The starting design was a 117-residue nanobody directed at a DUF402 domain-containing protein. All structures and binding effects described here were predicted by a model, and none is an experimental finding.

Target sequence: MSGSTDPSDNSEWRLLRVQAGERLLWLCVVNPELWTYVYIPDSGRFHLNKGVFVDYVWDGELTYVPIDVQEARDLIAARVGALPPAITSDQRRRYLSDEQLDTEVAFTHVERASRERDAKPES

Starting nanobody: QWQLVESGGGLVQAGGSLRLSCTASGFPVSTMIMGWYRQTAGNEREWVAFIMVLGGTLYADSVKGRFTISRDNAKNTVYLQMNSLKPEDTAVYYCAAHDPKRRRKSWGQGTPVTVSS

Folding the sequences together gives this model.
């Protein structure tokens, strides 16, 4: 198995539930290069999130729990990650202008990665 | 041992440019997420820029368009080109390396940058 430097390894696509202690914050998807996208119900899409990326990779203040596509759909239905009305127009613009990833494309990648992990039992 | 050595900091006038260098030993920079942080007195260290294993880059809003992170794998070195410097860019700049598979982190000792008005 190649190390972290093999971005073509579909087994690295992951869906995560992001929590502060017990408090659920966001639905997140991470690609093989560790680019980190957060689902925003207001747009219906995943958006590159610089703060969550830095925390996931570096700071480690939050908890990241792996989930499957069905739980991700449940979180979407519950509108997890909706932008609060109190955020500034600048904050809203930044969230919604960041690189986007289509939700069904993300789920396809995650399901393919999961199937490929299951097809490589032990090495 | 993993080591990161920064250089290129110094005193510069507002509007000027500096290029910071960070040379790694003990690991290839091509296999790591490499980045720069900065810290002003009395504040927490804040991220500035990252370069991903495949070369994708990420910048803090405060520096986007003015700073460029790049990597030279043959020299095992990461650069931060800082243009159009402002007094608020004054800080100690730290190079950082992260192996996401092993969750191993390394920091340099920092190089001070002072931007005079």
């Amino acid at each position: 198995m190649s190390g972290s430097t093999d971005p073509s390894d579909n087994s690295e696509w992951r869906l995560l539930r992001v929590q502060a202690g017990e408090r659920l914050l966001w639905l997140c998807v991470v690609n093989p290069e560790l680019w980190t996208y957060v689902y925003i119900p207001d747009s219906g899409r995943f958006h590159l999130n610089k703060g969550v990326f830095v925390d996931y990779v570096w700071d480690g203040e939050l908890t990241y729990v792996p989930i499957d596509v069905q739980e991700a759909r449940d979180l979407i239905a519950a509108r997890v990650g909706a932008l609060p009305p109190a955020i500034t127009s600048d904050q809203r613009r930044r969230y919604l202008s960041d690189e986007q990833l289509d939700t069904e494309v993300a789920f396809t990648h995650v399901e393919r990665a999961s199937r490929e992990r299951d097809a490589k039992p032990e090495s | 041992q993993w080591q990161l050595v920064e250089s290129g900091g110094g005193l510069v006038q507002a509007g000027g440019s500096l290029r910071l260098s960070c040379t790694a030993s003990g690991f290839p920079v091509s296999t790591m997420i490499m980045g720069w942080y900065r810290q002003t007195a009395g504040n927490e260290r804040e991220w500035v820029a990252f370069i991903m294993v495949l070369g994708g880059t990420l910048y803090a809003d405060s520096v986007k368009g003015r700073f460029t992170i790049s990597r030279d794998n043959a020299k095992n070195t990461v650069y931060l080109q800082m243009n159009s410097l402002k007094p608020e860019d004054t800080a100690v700049y730290y190079c950082a390396a992260h192996d996401p598979k092993r969750r191993r982190k390394s920091w340099g000792q920092g190089t001070p940058v002072t931007v005079s008005s």

The nanobody sat against a helical stretch of the target and a neighbouring strand. Its Y37, F50, A96, H98, K105 and W107 gathered around target W58, while I33 and P100 lay against target L34. In CDR2, M52 and L58 covered target W35 and F53. Target K50 formed a salt bridge with binder D61 and a hydrogen bond with the backbone of binder Y59.

Residues are numbered sequentially along each chain, without an antibody scheme. Each round mutated the best nanobody so far, called the reference, and was judged against it.

## Round 1: R102T

The model predicted improved binding for R102T, which became the reference. Neither the arginine nor the threonine at this CDR3 position made a lasting contact with the target, so the contacts did not explain why a small, neutral side chain fared better than a long, positive one.

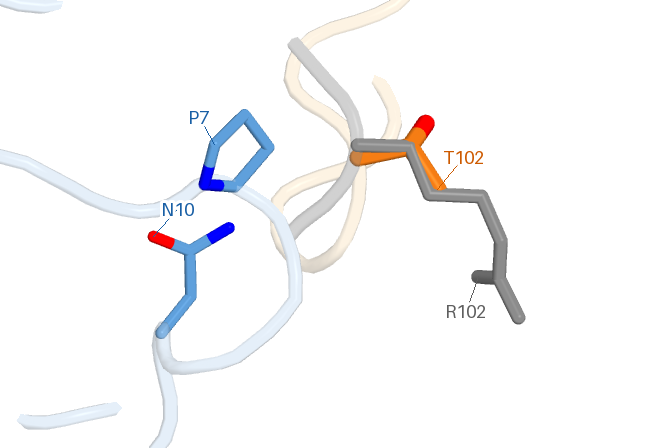
R102T near target P7 and N10, with the old binder laid onto the new pose, the old side chain gray, the new one orange and target residues blue. Each close-up shows one of several predicted models, with close polar atoms joined by dashes; the text follows the consensus of the predictions, so the two can differ.

## Round 2: I33V+F50W+L54I+T57L

The predicted grip of I33V+F50W+L54I+T57L was far looser, and the reference stood. In CDR1, I33 had rested on target L34 and F53. In CDR2, F50 had covered target F53, V54 and W58, L54 had met target E33, and T57 had grazed target W35. The variant could not be placed reliably. Shrinking one side chain and enlarging another over the same hydrophobic patch may have spoiled the fit, although no single mutation could be blamed.

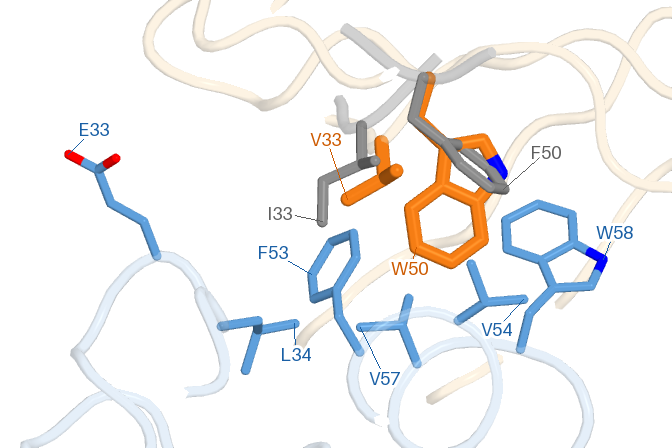
F50W and I33V with target E33, L34, F53, V54, V57 and W58.

## Round 3: A97P+P100L+K101E+R103W

Relative to the reference, A97P+P100L+K101E+R103W greatly reduced modelled binding and was dropped. These CDR3 residues had touched target W58 (lightly), L34, N10 (through a backbone hydrogen bond) and Y56, respectively. No dependable pose emerged afterwards. Proline restricts the backbone, so adding one and removing another could have reshaped a loop that was also losing positive charge.

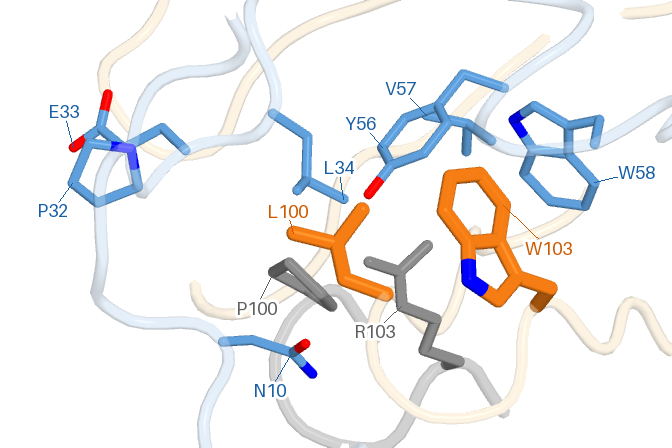
R103W and P100L laid onto the earlier pose, near target N10, L34, Y56 and V57.

## Round 4: M52F+P100D

For M52F+P100D, the model indicated severely impaired binding, and neither mutation was kept. Binder M52 had lain across target W35 and F53, and binder P100 against target L34. The variant's position was uncertain. A rigid ring might have fitted less well than flexible methionine, or a carboxylate might have been costly beside the target's leucine.

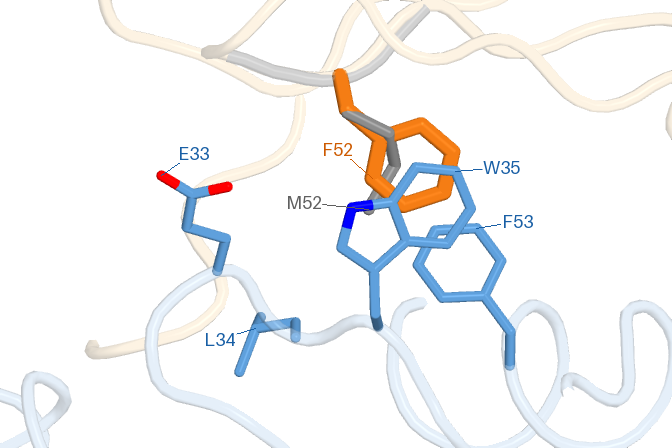
M52F laid onto the earlier pose, with target E33, L34, W35 and F53.

## Round 5: G56L+Y59W+T102F+R103G

G56L+Y59W+T102F+R103G was expected to hold the target more loosely and was set aside. In CDR2, G56 had brushed target W35 and the Y59 backbone had bonded to target K50. In CDR3, T102 had lacked a steady partner, while R103 had leaned on target Y56. Without a trustworthy new pose, crowding at position 56 and loss of the side chain at 103 remained only possible causes.

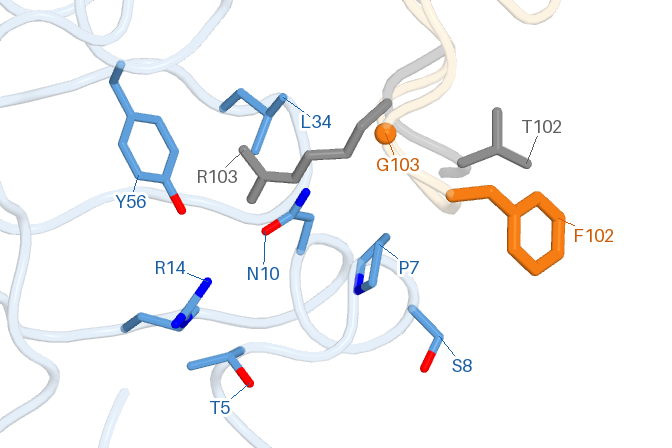
R103G and T102F near target P7, N10, L34 and Y56.

## Round 6: I33Y+M52L

I33Y+M52L sharply lowered computed binding, leaving the reference in place. Binder I33 and M52 had shared target F53, with the former also touching target L34 and the latter target W35. The model did not settle on a pose. Bulky tyrosine, branched leucine or both may have been the wrong shape for this patch.

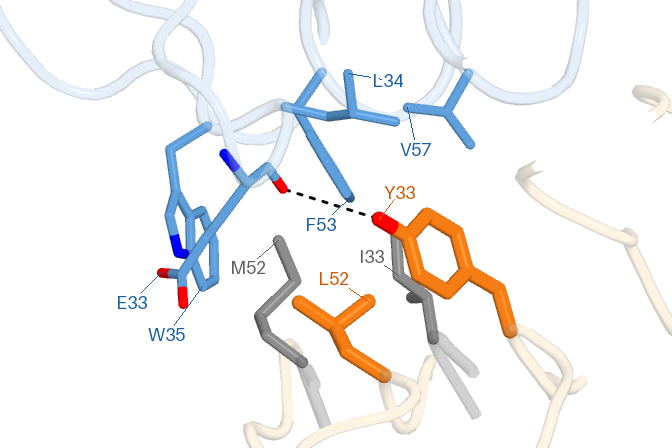
I33Y and M52L with target L34, W35, F53 and V57.

## Round 7: L58E+A96V+P100H+R103W

The model returned improved binding for L58E+A96V+P100H+R103W, and all four mutations were carried forward. Where binder R103 had met only target Y56, tryptophan spread over target N10, L34, Y56 and V57. Binder V96 stayed on target W58 and binder H100 on target L34. In CDR2, E58 kept target W35 and K50 but lost F53. The broad indole ring was a plausible source of the gain, though this round did not isolate it.

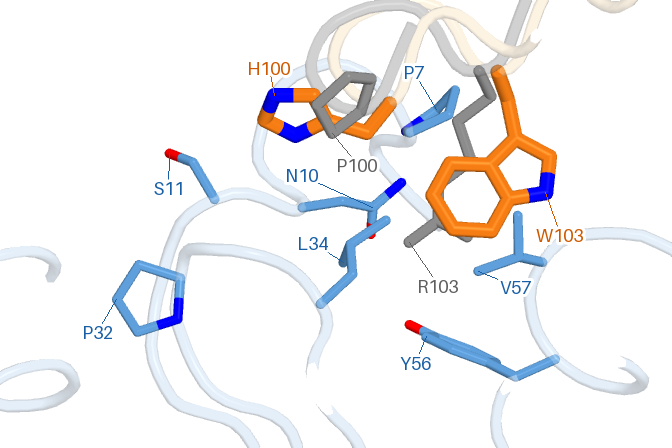
R103W and P100H with target N10, L34, Y56 and V57.

## Round 8: E58L

With E58L, the predicted grip tightened, and this variant became the reference. The restored CDR2 leucine regained target F53 while keeping W35 and K50. A nonpolar side chain apparently suited the two aromatic rings better than glutamate did, despite the nearby lysine. Elsewhere, binder W103 gained a hydrogen bond to target N10, and binder K64 no longer lay close to the like charge of target K50.

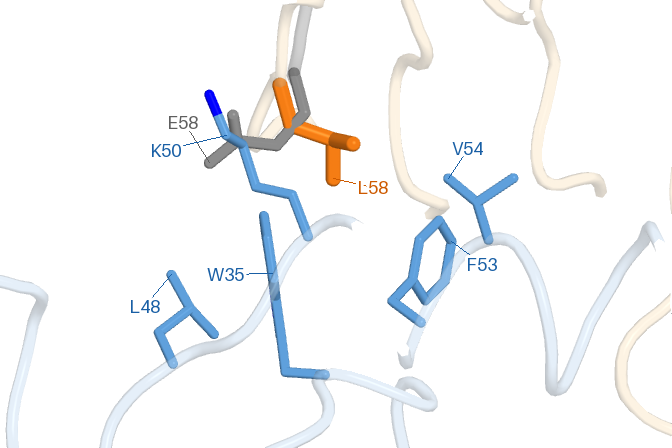
E58L with target W35, K50 and F53.

## Round 9: W103R

W103R reduced modelled binding relative to the reference, so tryptophan stayed. It had covered target N10, Y56 and V57 and hydrogen-bonded to N10. Arginine gave up those contacts and brought its positive charge near target R14, while binder I33 lost target F53. This single reversal supported a role for tryptophan in the gain of round 7, and suggested that its companion mutations lay behind the loss in round 3.

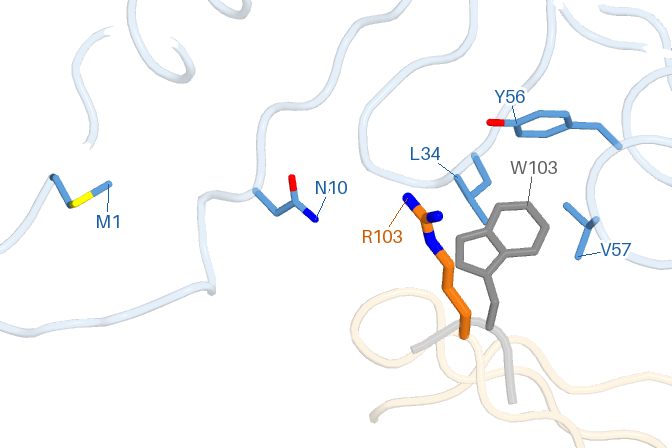
W103R with target N10, L34, Y56 and V57.

## Round 10: V53K+L54H+A97I+T102H

The prediction for V53K+L54H+A97I+T102H was greatly impaired binding, and the variant was discarded. In CDR2, H54 still met target E33 but lacked the backbone hydrogen bond that leucine had made, and K53 lost valine's faint contact with the same residue. In CDR3, I97 only grazed target W58, as alanine had, and H102 lost a light touch on target N10. Hydrogen bonds from binder W103 to target N10 and from binder K105 to the target V57 backbone also disappeared, suggesting that both loops had been disturbed.

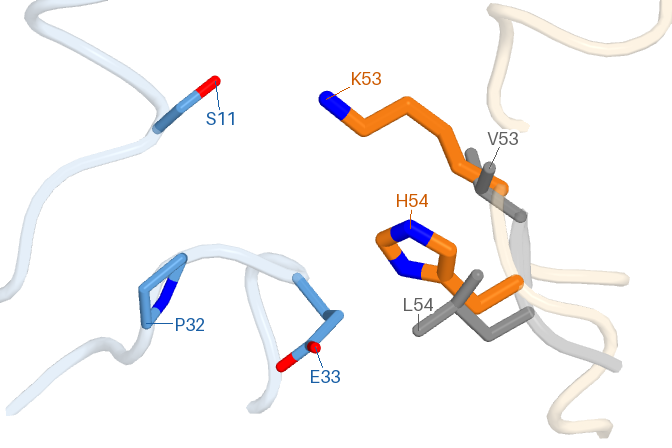
L54H and V53K with target S11, P32 and E33.

## Round 11: H98F+H100P

H98F+H100P was computed to grip more tightly and became the reference. In CDR3, F98 kept histidine's contacts with target V57 and W58 and added L34. Binder H100 had rested on target L34, whereas proline only skimmed it, along with target P7 and N10. Binder F50 lost target W58, and binder K105 lost its bond to the target V57 backbone. A nonpolar ring at 98 plausibly suited its hydrophobic surroundings, but proline may also have helped by stiffening the loop.

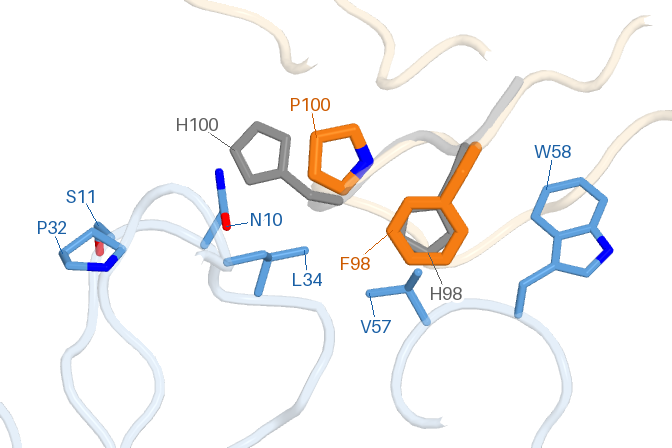
H98F and H100P with target N10, L34, V57 and W58.

## Round 12: Y59W

Y59W did essentially nothing to predicted binding, and tyrosine was retained. Both residues hydrogen-bonded to target K50 through the CDR2 backbone, which probably explained why exchanging one aromatic side chain for another mattered so little.

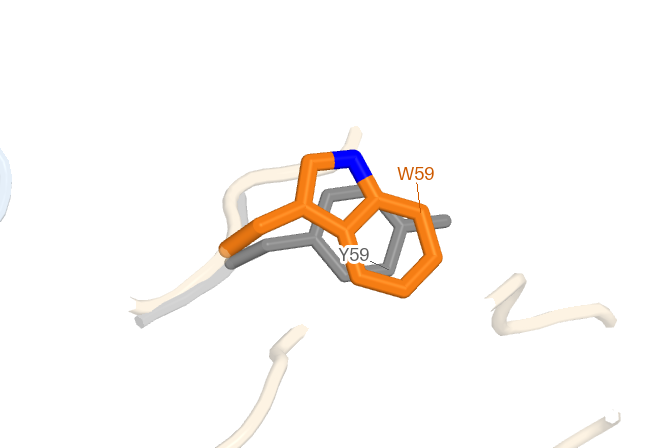
Y59W, with no target residue close enough to be drawn.

## Round 13: M52L+K105W

The model gave much weaker binding for M52L+K105W, and the reference was unchanged. Binder M52 had covered target W35 and F53, while K105 in CDR3 had lain along target W58 and hydrogen-bonded to its backbone. The variant had no reliable placement. Leucine at 52 had now appeared in two large losses, but each time with a second mutation that could have been responsible.

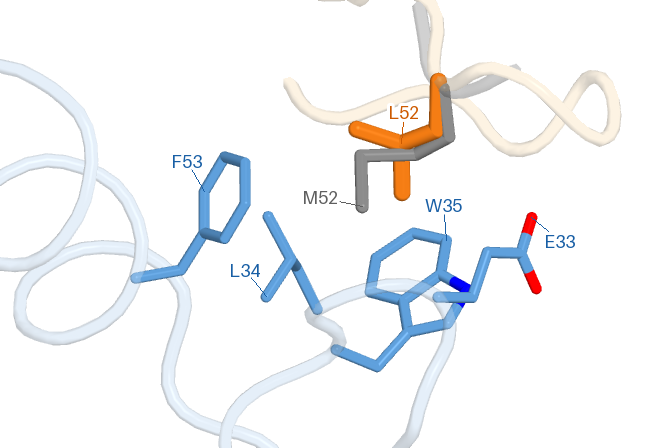
M52L laid onto the earlier pose, with target E33, L34, W35 and F53.

## Round 14: M52R+L54T+F98H+W103R

The modelled hold of M52R+L54T+F98H+W103R was far looser, and it was not adopted. The two CDR2 residues had engaged target E33, W35 and F53, and the two CDR3 residues had covered target P7, L34, Y56, V57 and W58. All four became more polar, and no convincing pose remained. Loss of hydrophobic contact in both loops was a likely cause, and W103R had already been unfavorable alone.

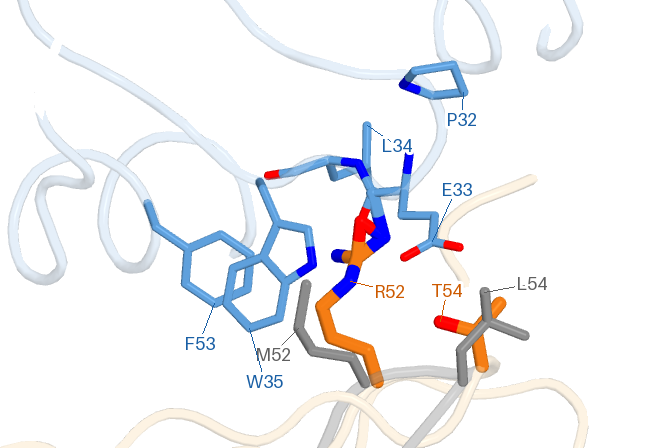
M52R and L54T with target E33, L34, W35 and F53.

## Round 15: M52T

M52T lowered predicted binding, so methionine stayed in CDR2. Threonine kept target W35 and gained contact and a hydrogen bond with target E33, but no longer reached target F53. The new polar bond apparently did not repay the loss of a long, flexible side chain spanning both aromatic rings.

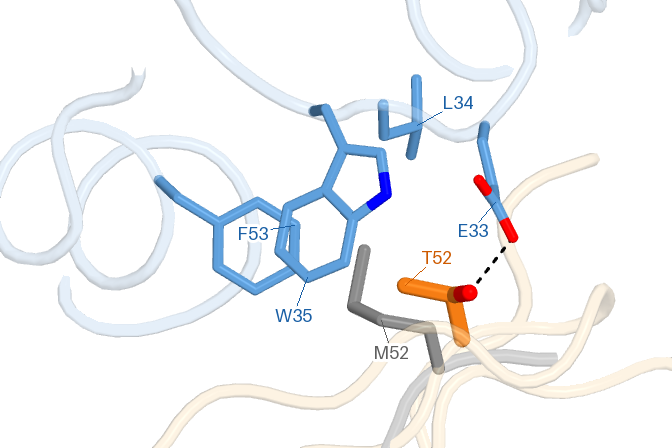
M52T with target E33, L34, W35 and F53.

## Round 16: T102N+W103L

Model output for T102N+W103L showed heavily impaired binding, and the pair was rejected. Position 102 had no steady partner before or after. Binder W103 had reached target P7, Y56 and V57, whereas leucine met only target N10. The contacts pointed to a need for a broad ring at this CDR3 site, beyond mere hydrophobicity, although an effect of asparagine could not be excluded.

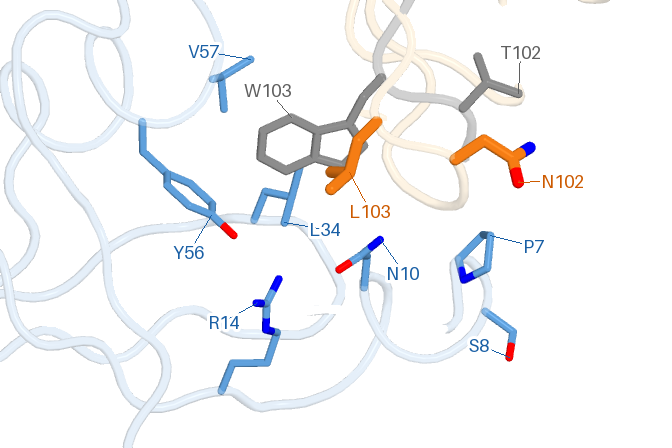
W103L and T102N with target P7, N10, Y56 and V57.

## Round 17: I33M+T57W+Y59W+V96T

I33M+T57W+Y59W+V96T had a much looser predicted grip, and the reference held. In CDR1, M33 kept target F53 but traded L34 for V57 and W58. In CDR2, W57 still grazed target W35 and W59 kept the backbone bond to target K50. In CDR3, T96 stayed against target W58 and added a hydrogen bond to it. Binder F50 exchanged target F53 for W58, and binder K105 regained its bond to the target V57 backbone. Poorer coverage of target L34 and F53 may have outweighed the added bonds.

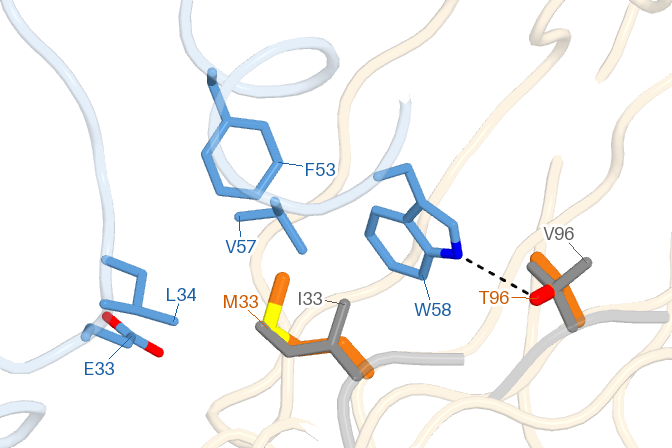
I33M and V96T with target L34, F53, V57 and W58.

## The resulting design and its interface

The best design was the reference from round 11. It differed from the start by A96V+H98F+R102T+R103W and was predicted to bind far better, with a confidently modelled interface.

Final nanobody: QWQLVESGGGLVQAGGSLRLSCTASGFPVSTMIMGWYRQTAGNEREWVAFIMVLGGTLYADSVKGRFTISRDNAKNTVYLQMNSLKPEDTAVYYCVAFDPKTWRKSWGQGTPVTVSS

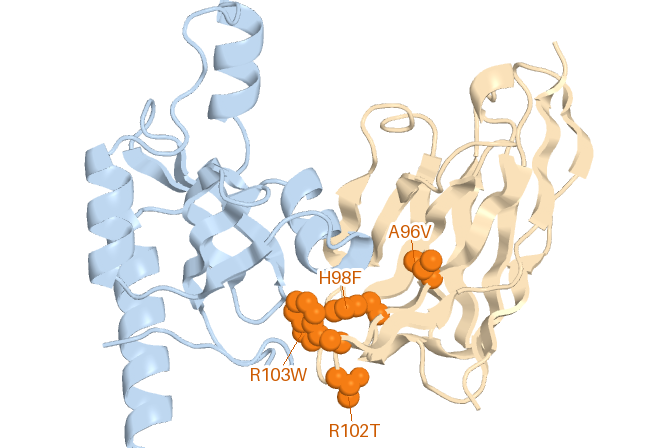
The final complex, with the target pale blue, the binder pale orange and the side chains that differ from the start as orange spheres.

The predictions favored close-fitting hydrophobic cover over target L34, W35, F53, V57 and W58. Single mutations gave the clearest evidence for three binder residues: flexible methionine at 52 and nonpolar leucine at 58, both spanning target W35 and F53, and broad tryptophan at 103 over target Y56 and V57. Phenylalanine at 98 and valine at 96, both against target W58, were favored only as parts of combinations. Threonine was preferred to arginine at 102 without an evident contact, and position 59 accepted either tyrosine or tryptophan.

The favored interface also kept binder I33 and F50 on target F53, binder W47 on target K50 and V54, and binder Y37, K105 and W107 around target W58. Its polar anchors included backbone bonds from binder L54 to target E33 and from binder Y59 to target K50, along with the salt bridge from binder D61 to that lysine.

The predictions disfavored glutamate at 58, arginine at 103 and every variant that replaced binder I33, M52 or L54, although most of those carried several mutations. Extra hydrogen bonds did not rescue variants that gave up hydrophobic contact with target L34 or F53.